# Fitting a nanobody to GXN74_03930

A lone histidine on a helix marks this binding site on GXN74_03930, a putative regulatory protein from Eubacteriales. The rest of the site is assembled from helices, strands and loops.

Target sequence: MKNQFVNIGFGSFVATDKIVSIVKPEAAPIKRMVQHAKETQMLVDATAGRRTRAVLVMNDGHVVISGIQVETIINRFEDKNKE

Starting nanobody: EVQLVESGGGVVQPGGSLRLSCAASGFTLSDAILYWYRQAAGIERELIASIFNNGGTAYVDSVKGRFTISRDNSENTMYLQMNSLRAEDTGLYYCTALRLLFRFGVTDNDDYWGQGTLVTVSS

Backbone model:
């Protein structure tokens, strides 16, 4: 609870208490969720033009896509929570 | 076990209204992202509306302003209010849920499709 933001790559940060889930982008339901978010202007593209490697689901319905791996984001999340 | 049951479909004339229901058991609706899909004959199933964990909503353009998704947590039921119905809205309507685990994966509901509830808009 000490750290309020996590680095999701390429200069982007998200509030840790707003994250519902961090998932890999390959599953069909996640691809549908990302496409729906894009169509409804709820997609935040934080990939800096890189291949999507992680999808963060936010509690207000925004979907954030990131170019760094899920495992990397989780490690940054867990390290911040330890401090 | 997780169950979602759609109801409320019927036959209406263009410009009419229907309210669909999606009754849930086996999980709490506020723990999931909830969706309505529809499928017309010969067309792929399309996602039309979402309601999120915090109660916010999103719609595809073809239904925005005409359809309203909502949820009643005390009845564990999601609704779709459909107004100003058009012939193109004819189809089977399904509800689904995406239960997200913090840090990992998706829930078992993302591939479940019940019978749906039929909406027919005919002049």
């Amino acid at each position: 609870m000490k750290n309020q933001f996590v680095n999701i790559g390429f200069g982007s940060f998200v509030a840790t208490d707003k994250i519902v889930s961090i998932v890999k982008p390959e599953a069909a339901p996640i691809k549908r969720m990302v496409q729906h978010a894009k169509e409804t202007q709820m997609l935040v593209d934080a990939t800096a033009g890189r291949r999507t490697r992680a999808v963060l689901v936010m509690n207000d319905g925004h979907v954030v896509i990131s170019g760094i791996q899920v495992e990397t984001i989780i490690n940054r999340f867990e390290d911040k929570n330890k401090e | 076990e997780v169950q979602l049951v759609e109801s409320g479909g019927g036959v209406v004339q263009p410009g009419g209204s229907l309210r669909l229901s999606c009754a849930a058991s086996g999980f709490t609706l506020s723990d999931a992202i909830l969706y309505w899909y529809r499928q017309a004959a010969g067309i792929e199933r399309e996602l039309i509306a979402s309601i999120f964990n915090n109660g916010g909503t999103a719609y595809v353009d073809s239904v925005k302003g005409r359809f309203t998704i909502s949820r009643d947590n005390s009845e564990n039921t999601m609704y779709l209010q459909m107004n100003s119905l058009r012939a193109e809205d004819t189809g089977l309507y399904y509800c689904t849920a995406l239960r997200l685990l913090f840090r990992f994966g998706v829930t078992d509901n993302d591939d479940y499709w019940g019978q749906g509830t039929l909406v027919t808009v005919s002049s």

Structures and outcomes here are all computed, with each effect judged from a model's assessment of the predicted interface and nothing measured in a lab. Numbering runs sequentially along each chain and follows no antibody scheme. Each variant is made from, and compared with, the best design so far, called the incumbent.

## 1. G105R

What happens when G105 in the binder's CDR3, which grazes target V23, becomes arginine?

The result is a predicted loss, and the model cannot place the variant with confidence. The loop may need glycine's small size or flexibility in this starting context.

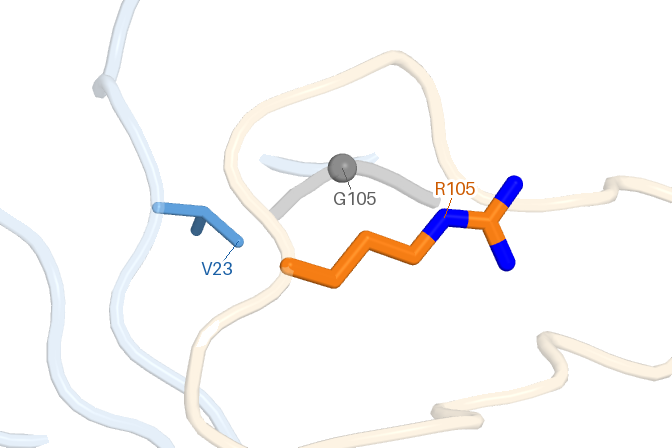
G105R near target V23, with the old residue in gray, the new one in orange and the target in blue. Dashes in these pictures mark polar contacts in a single prediction; some don't hold up in repeat predictions, and the text doesn't count them.

## 2. F52L

Can leucine stand in for F52, a CDR2 ring resting against target M42 and G61?

This variant is less likely to bind, by the model, and has no reliable placement. Leucine is also hydrophobic, so the missing feature may be the ring's broad, flat face.

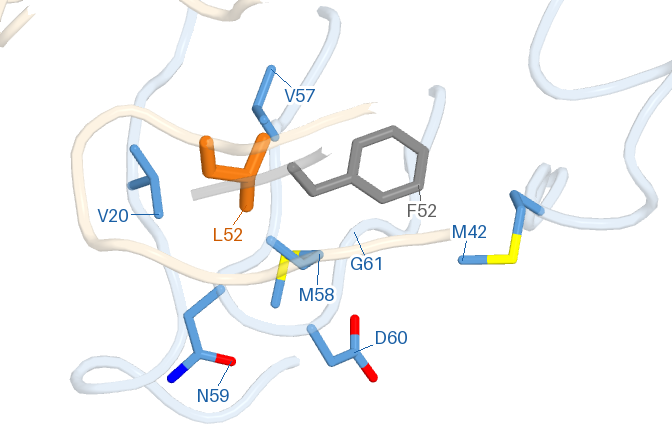
F52L among target M42, V57 and G61.

## 3. A58L and F102M

In the binder, A58 lies against target T40 and F102 brushes target S21. How do leucine and methionine, respectively, fare there?

The pair comes out behind in the prediction, with an uncertain binding arrangement. Leucine may crowd T40, but the effects of the substitutions cannot be separated.

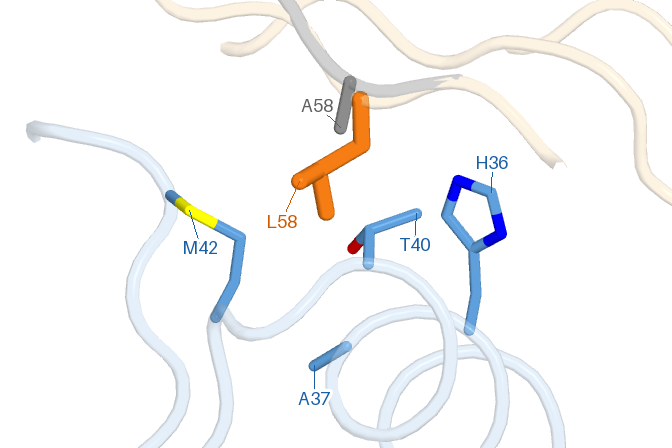
A58L beside target H36, T40 and M42.

## 4. D111E

D111 in CDR3 has no consistent contact with the target. What does lengthening it to glutamate do?

It brings a predicted gain, and this variant replaces the starting design as incumbent. E111 lies against target P29 and forms a salt bridge with target R32, probably because the extra methylene brings its charge within reach. Binder Y37, S50 and F52 also gain contacts with target R32, H36 and V57, respectively, while binder R103 leaves target F77.

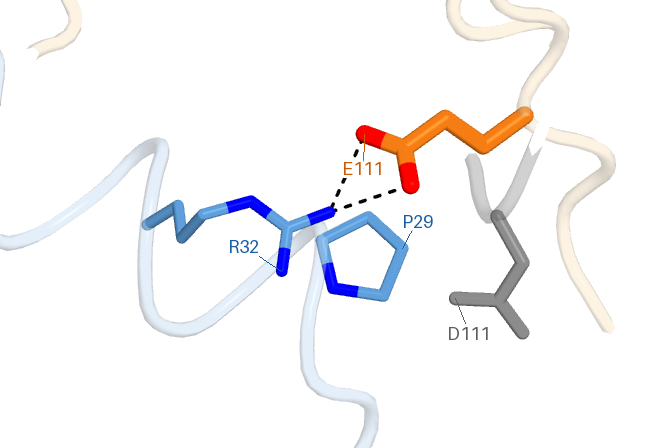
D111E with target P29 and R32.

## 5. F104R

Does it matter if F104 in CDR3, only lightly touching target I74, turns into arginine?

The prediction is about level, so the incumbent keeps phenylalanine. R104 finds no lasting partner, which suggests that the ring's glancing contact contributes little at this stage.

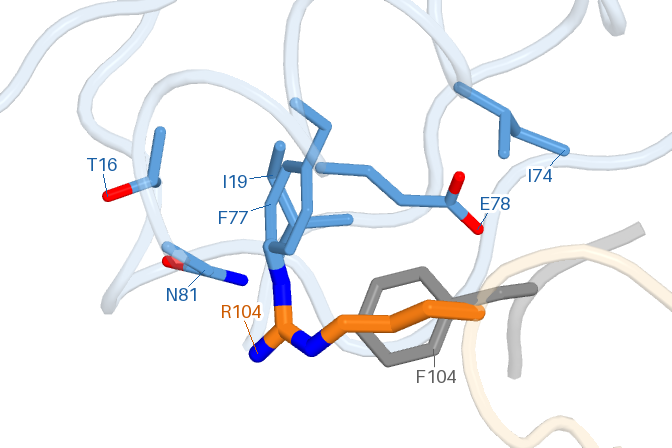
F104R near target I74, F77 and E78.

## 6. L100Q

L100 in CDR3 sits against target strand residues S21 and V57. What follows from making it a polar glutamine?

A predicted loss follows, and leucine stays. Q100 makes a hydrogen bond to S21 but gives up the contact with V57. That bond probably cannot repay the loss of hydrophobic packing.

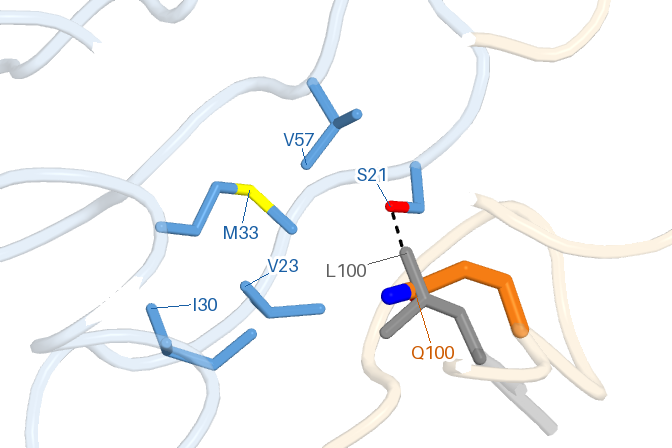
L100Q beside target S21, V23 and V57.

## 7. F52Y

Binder F52 now rests on target V57 and G61. How does the model respond to tyrosine?

It sees essentially no change, and the incumbent stands. Y52 touches the same residues. Set beside the leucine result, this suggests that the aromatic ring matters and an added hydroxyl is merely tolerated.

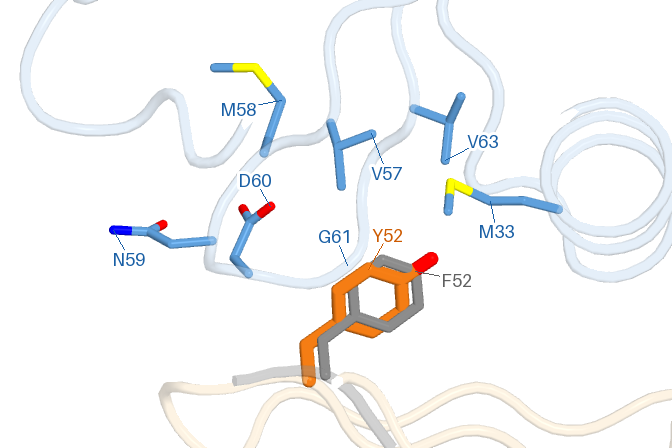
F52Y with target V57, D60 and G61.

## 8. E111Y

What if tyrosine replaces binder E111, which contacts target P29 and pairs with target R32?

The variant comes out far behind in the prediction, and no dependable complex emerges. Aromatic rings can stack on proline, but tyrosine lacks the negative charge for the salt bridge and may be too bulky here.

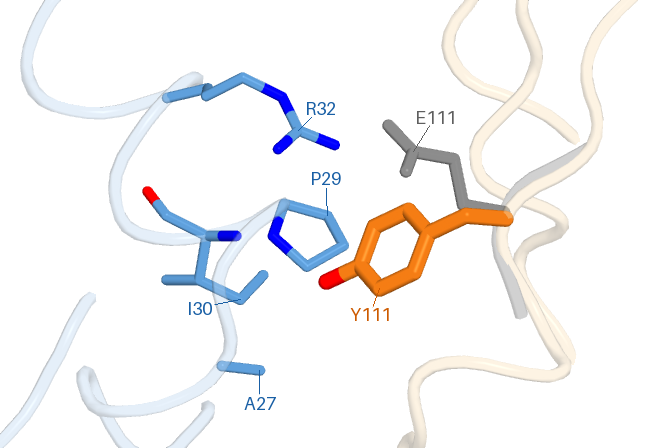
E111Y near target P29 and R32.

## 9. E111V

How does a small, nonpolar valine do in place of the same glutamate, beside target P29 and R32?

It is far less likely to bind, by the model, which again cannot settle on a placement. E111 stays. With aspartate, tyrosine and valine all trailing glutamate, the position appears to need both charge and reach.

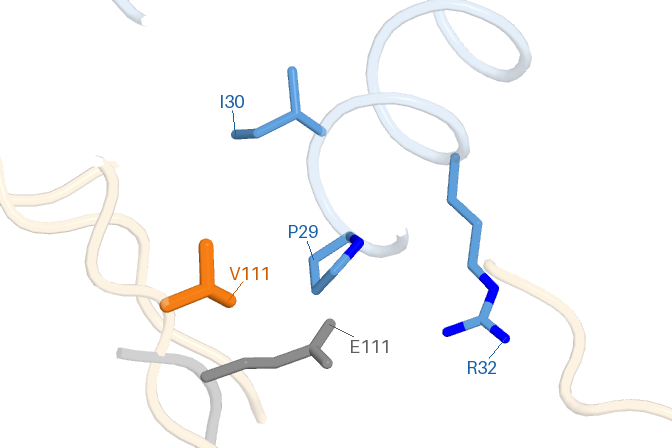
E111V near target P29, I30 and R32.

## 10. Y35L

Y35 in CDR1 only skims target M33 and H36. What is the effect of leucine there?

The predicted loss is large, and the binder's position becomes uncertain. Such faint contacts do not explain it. Tyrosine may instead support the nanobody's own binding loops.

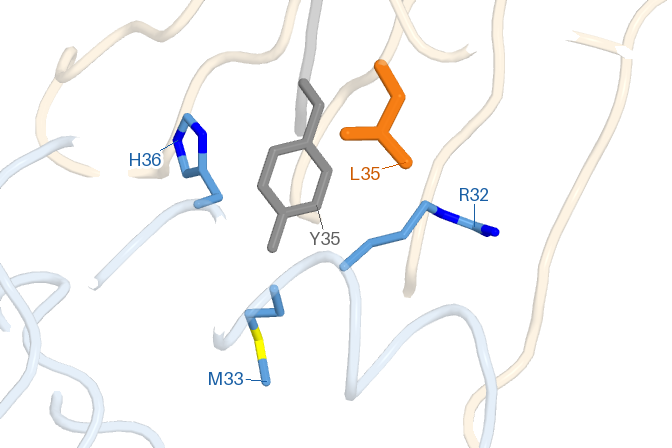
Y35L with target R32, M33 and H36.

## 11. Y59F and G105R

Binder Y59 grazes target T40, and binder G105 now grazes target I22. What comes of combining Y59F with G105R?

Together they come out ahead in the prediction, and both are carried forward. F59 still just brushes T40 and R105 has no regular target partner, so the contacts leave the gain unexplained. G105R alone is a predicted loss in the starting design, but this variant also carries E111, so the credit cannot simply go to Y59F.

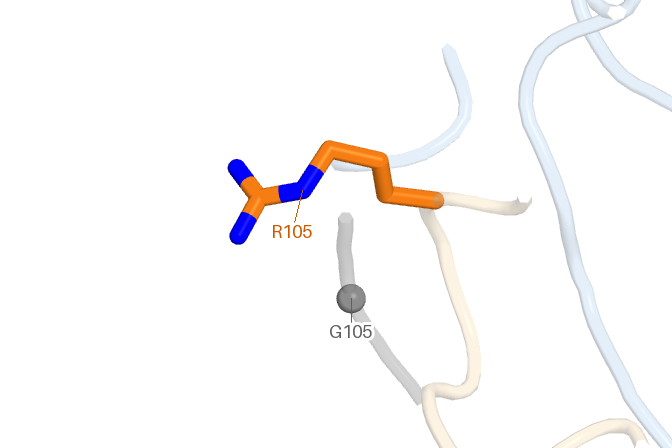
G105R, with no target residue close enough to be drawn.

## 12. S50G and D108L

S50 in CDR2 touches and hydrogen-bonds to target H36, while D108 in CDR3 skims target A28 and P29. What happens when they become glycine and leucine?

The variant falls far behind in the prediction, without a trustworthy placement. Glycine removes the hydroxyl available to H36, and leucine removes a charge near the start of a target helix. Either or both could be responsible.

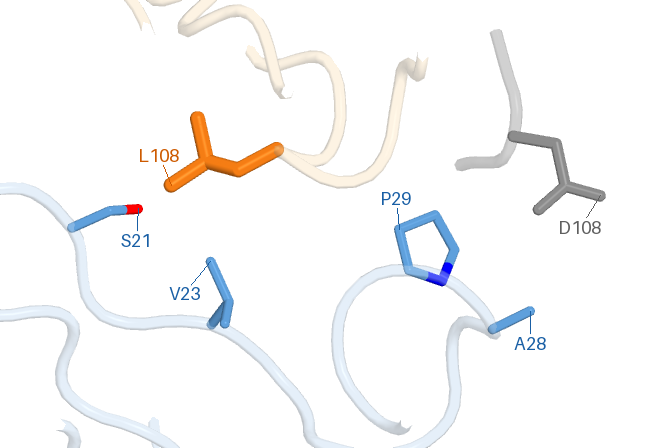
D108L near target V23, A28 and P29.

## 13. L100F

Binder L100 still lies on target S21 and V57. How does phenylalanine compare?

It makes the design more likely to bind, by the model, and joins the incumbent. F100 keeps both contacts and adds target V20. Elsewhere, binder N53 meets target N59 and binder F104 meets target I22, while binder F52 loses V57. Given the glutamine result, this patch seems to favor a broad hydrophobic side chain.

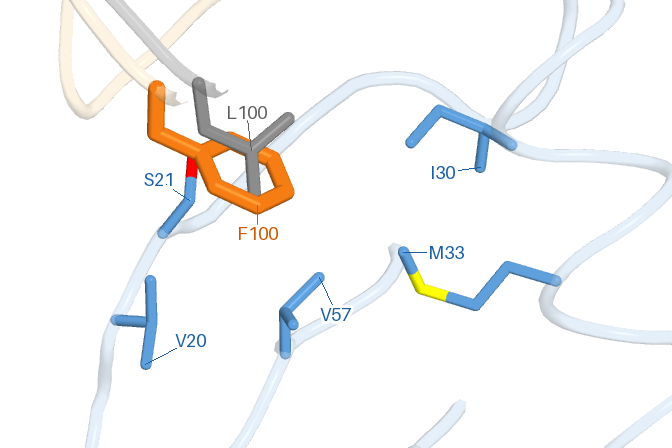
L100F among target V20, S21 and V57.

## 14. F52H and R103Q

Binder F52 now contacts target D60, G61 and V63. Binder R103 hydrogen-bonds to the backbone of target I19 and V20, uses its own backbone to bond with S21 and I22, and leans on F77. What do histidine at 52 and glutamine at 103 change?

They bring a predicted loss, and neither is kept. H52 bonds to the backbone of target M58 and touches N59 and G61, while Q103 only grazes target S21, I22 and V23. Neighboring contacts also shift. Losing arginine's network is a plausible cause, though histidine may contribute.

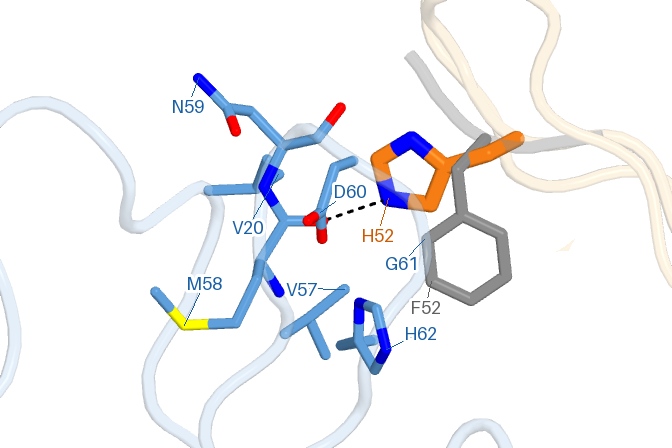
F52H beside target M58, N59 and G61.

## 15. D108W

What does a bulky tryptophan do in place of binder D108, which lightly touches target A28 and P29?

The design is less likely to bind, by the model, so aspartate remains. W108 makes no persistent target contact. Binder F100 gains target V23, I30 and M33, but binder F104 and V106 lose target I22 and I30, respectively. The substitution may reseat CDR3 less favorably overall.

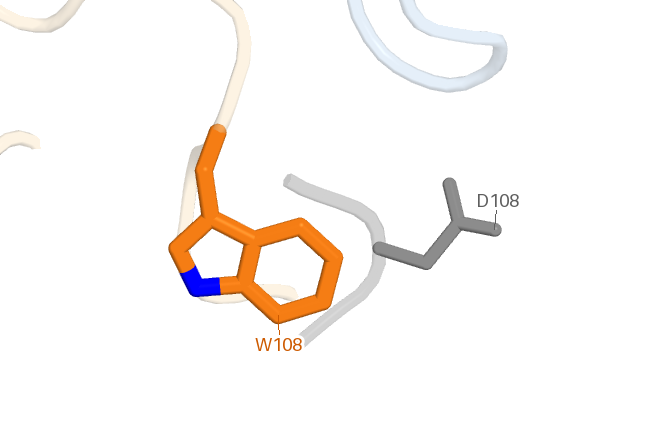
D108W, with no target residue near enough to show.

## 16. R103N

Binder R103 bonds along the target from I19 to I22 and rests on F77. Can asparagine take its place?

This variant comes out behind in the prediction. N103 holds no stable target contact, and binder F52 and N53 lose target D60 and N59, although binder L47 gains target R32. Asparagine is probably too short to reproduce arginine's network, as glutamine may also be.

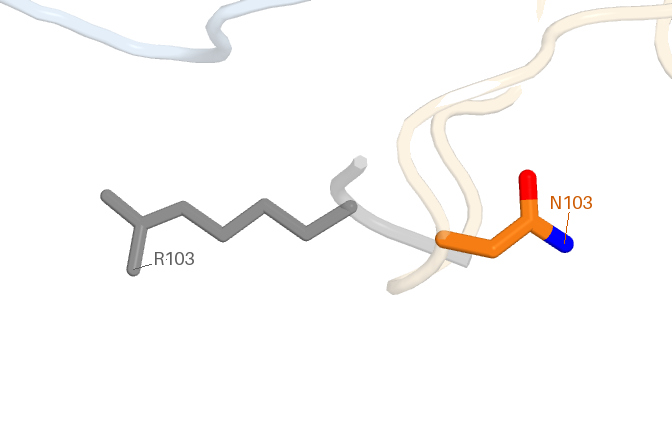
R103N, with no target residue within drawing range.

## 17. N53I

N53 in CDR2 lies against target N59, and their backbones share a hydrogen bond. Where does isoleucine leave the design?

It yields a predicted gain and is kept. I53 trades the N59 contacts for packing against target V20, while binder F52 loses target V63. A branched hydrophobic side chain probably suits the valine, and binder N54 still supplies a backbone bond to N59.

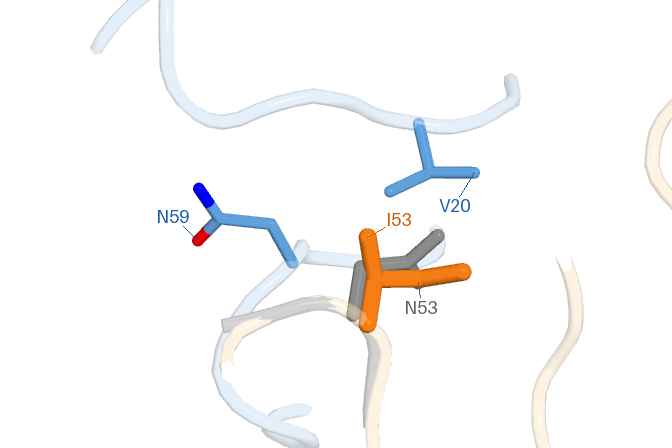
N53I with target V20 and N59.

## What is the final design?

The overall best carries N53I, Y59F, L100F, G105R and D111E. It comes out far ahead of the start in the prediction, with a confidently modelled interface.

Final sequence: EVQLVESGGGVVQPGGSLRLSCAASGFTLSDAILYWYRQAAGIERELIASIFINGGTAFVDSVKGRFTISRDNSENTMYLQMNSLRAEDTGLYYCTALRFLFRFRVTDNDEYWGQGTLVTVSS

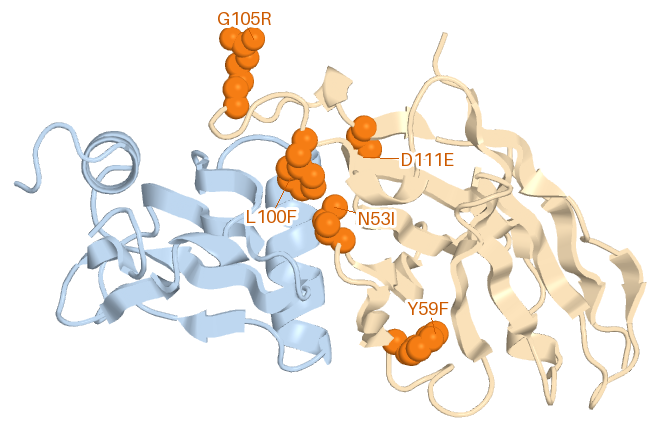
The whole final complex, with the target in pale blue, the binder in pale orange and side chains that differ from the start as orange spheres.

## What does this target want from a binder?

At the helix bearing target P29, R32 and H36, the predictions favor glutamate at binder position 111, apparently for its reach to R32. In the final model, binder Y37 also hydrogen-bonds to R32, and binder S50 to H36.

Over the target's strands they favor hydrophobic cover, with binder F100 on V20, S21 and V57, and binder I53 on V20. Position 52 does best with phenylalanine or tyrosine against target G61. Position 103 favors a long arginine, which reaches target F77 while its backbone bonds to S21 and I22. Binder F59 and R105 are supported only as a pair.

The predictions argue against shortening or neutralizing binder E111, making position 100 polar, shortening R103, or placing leucine at 52 or tryptophan at 108. They also disfavor the pairs S50G with D108L and A58L with F102M. Finally, they favor keeping binder Y35, since even a residue that hardly touches the target can be costly to replace.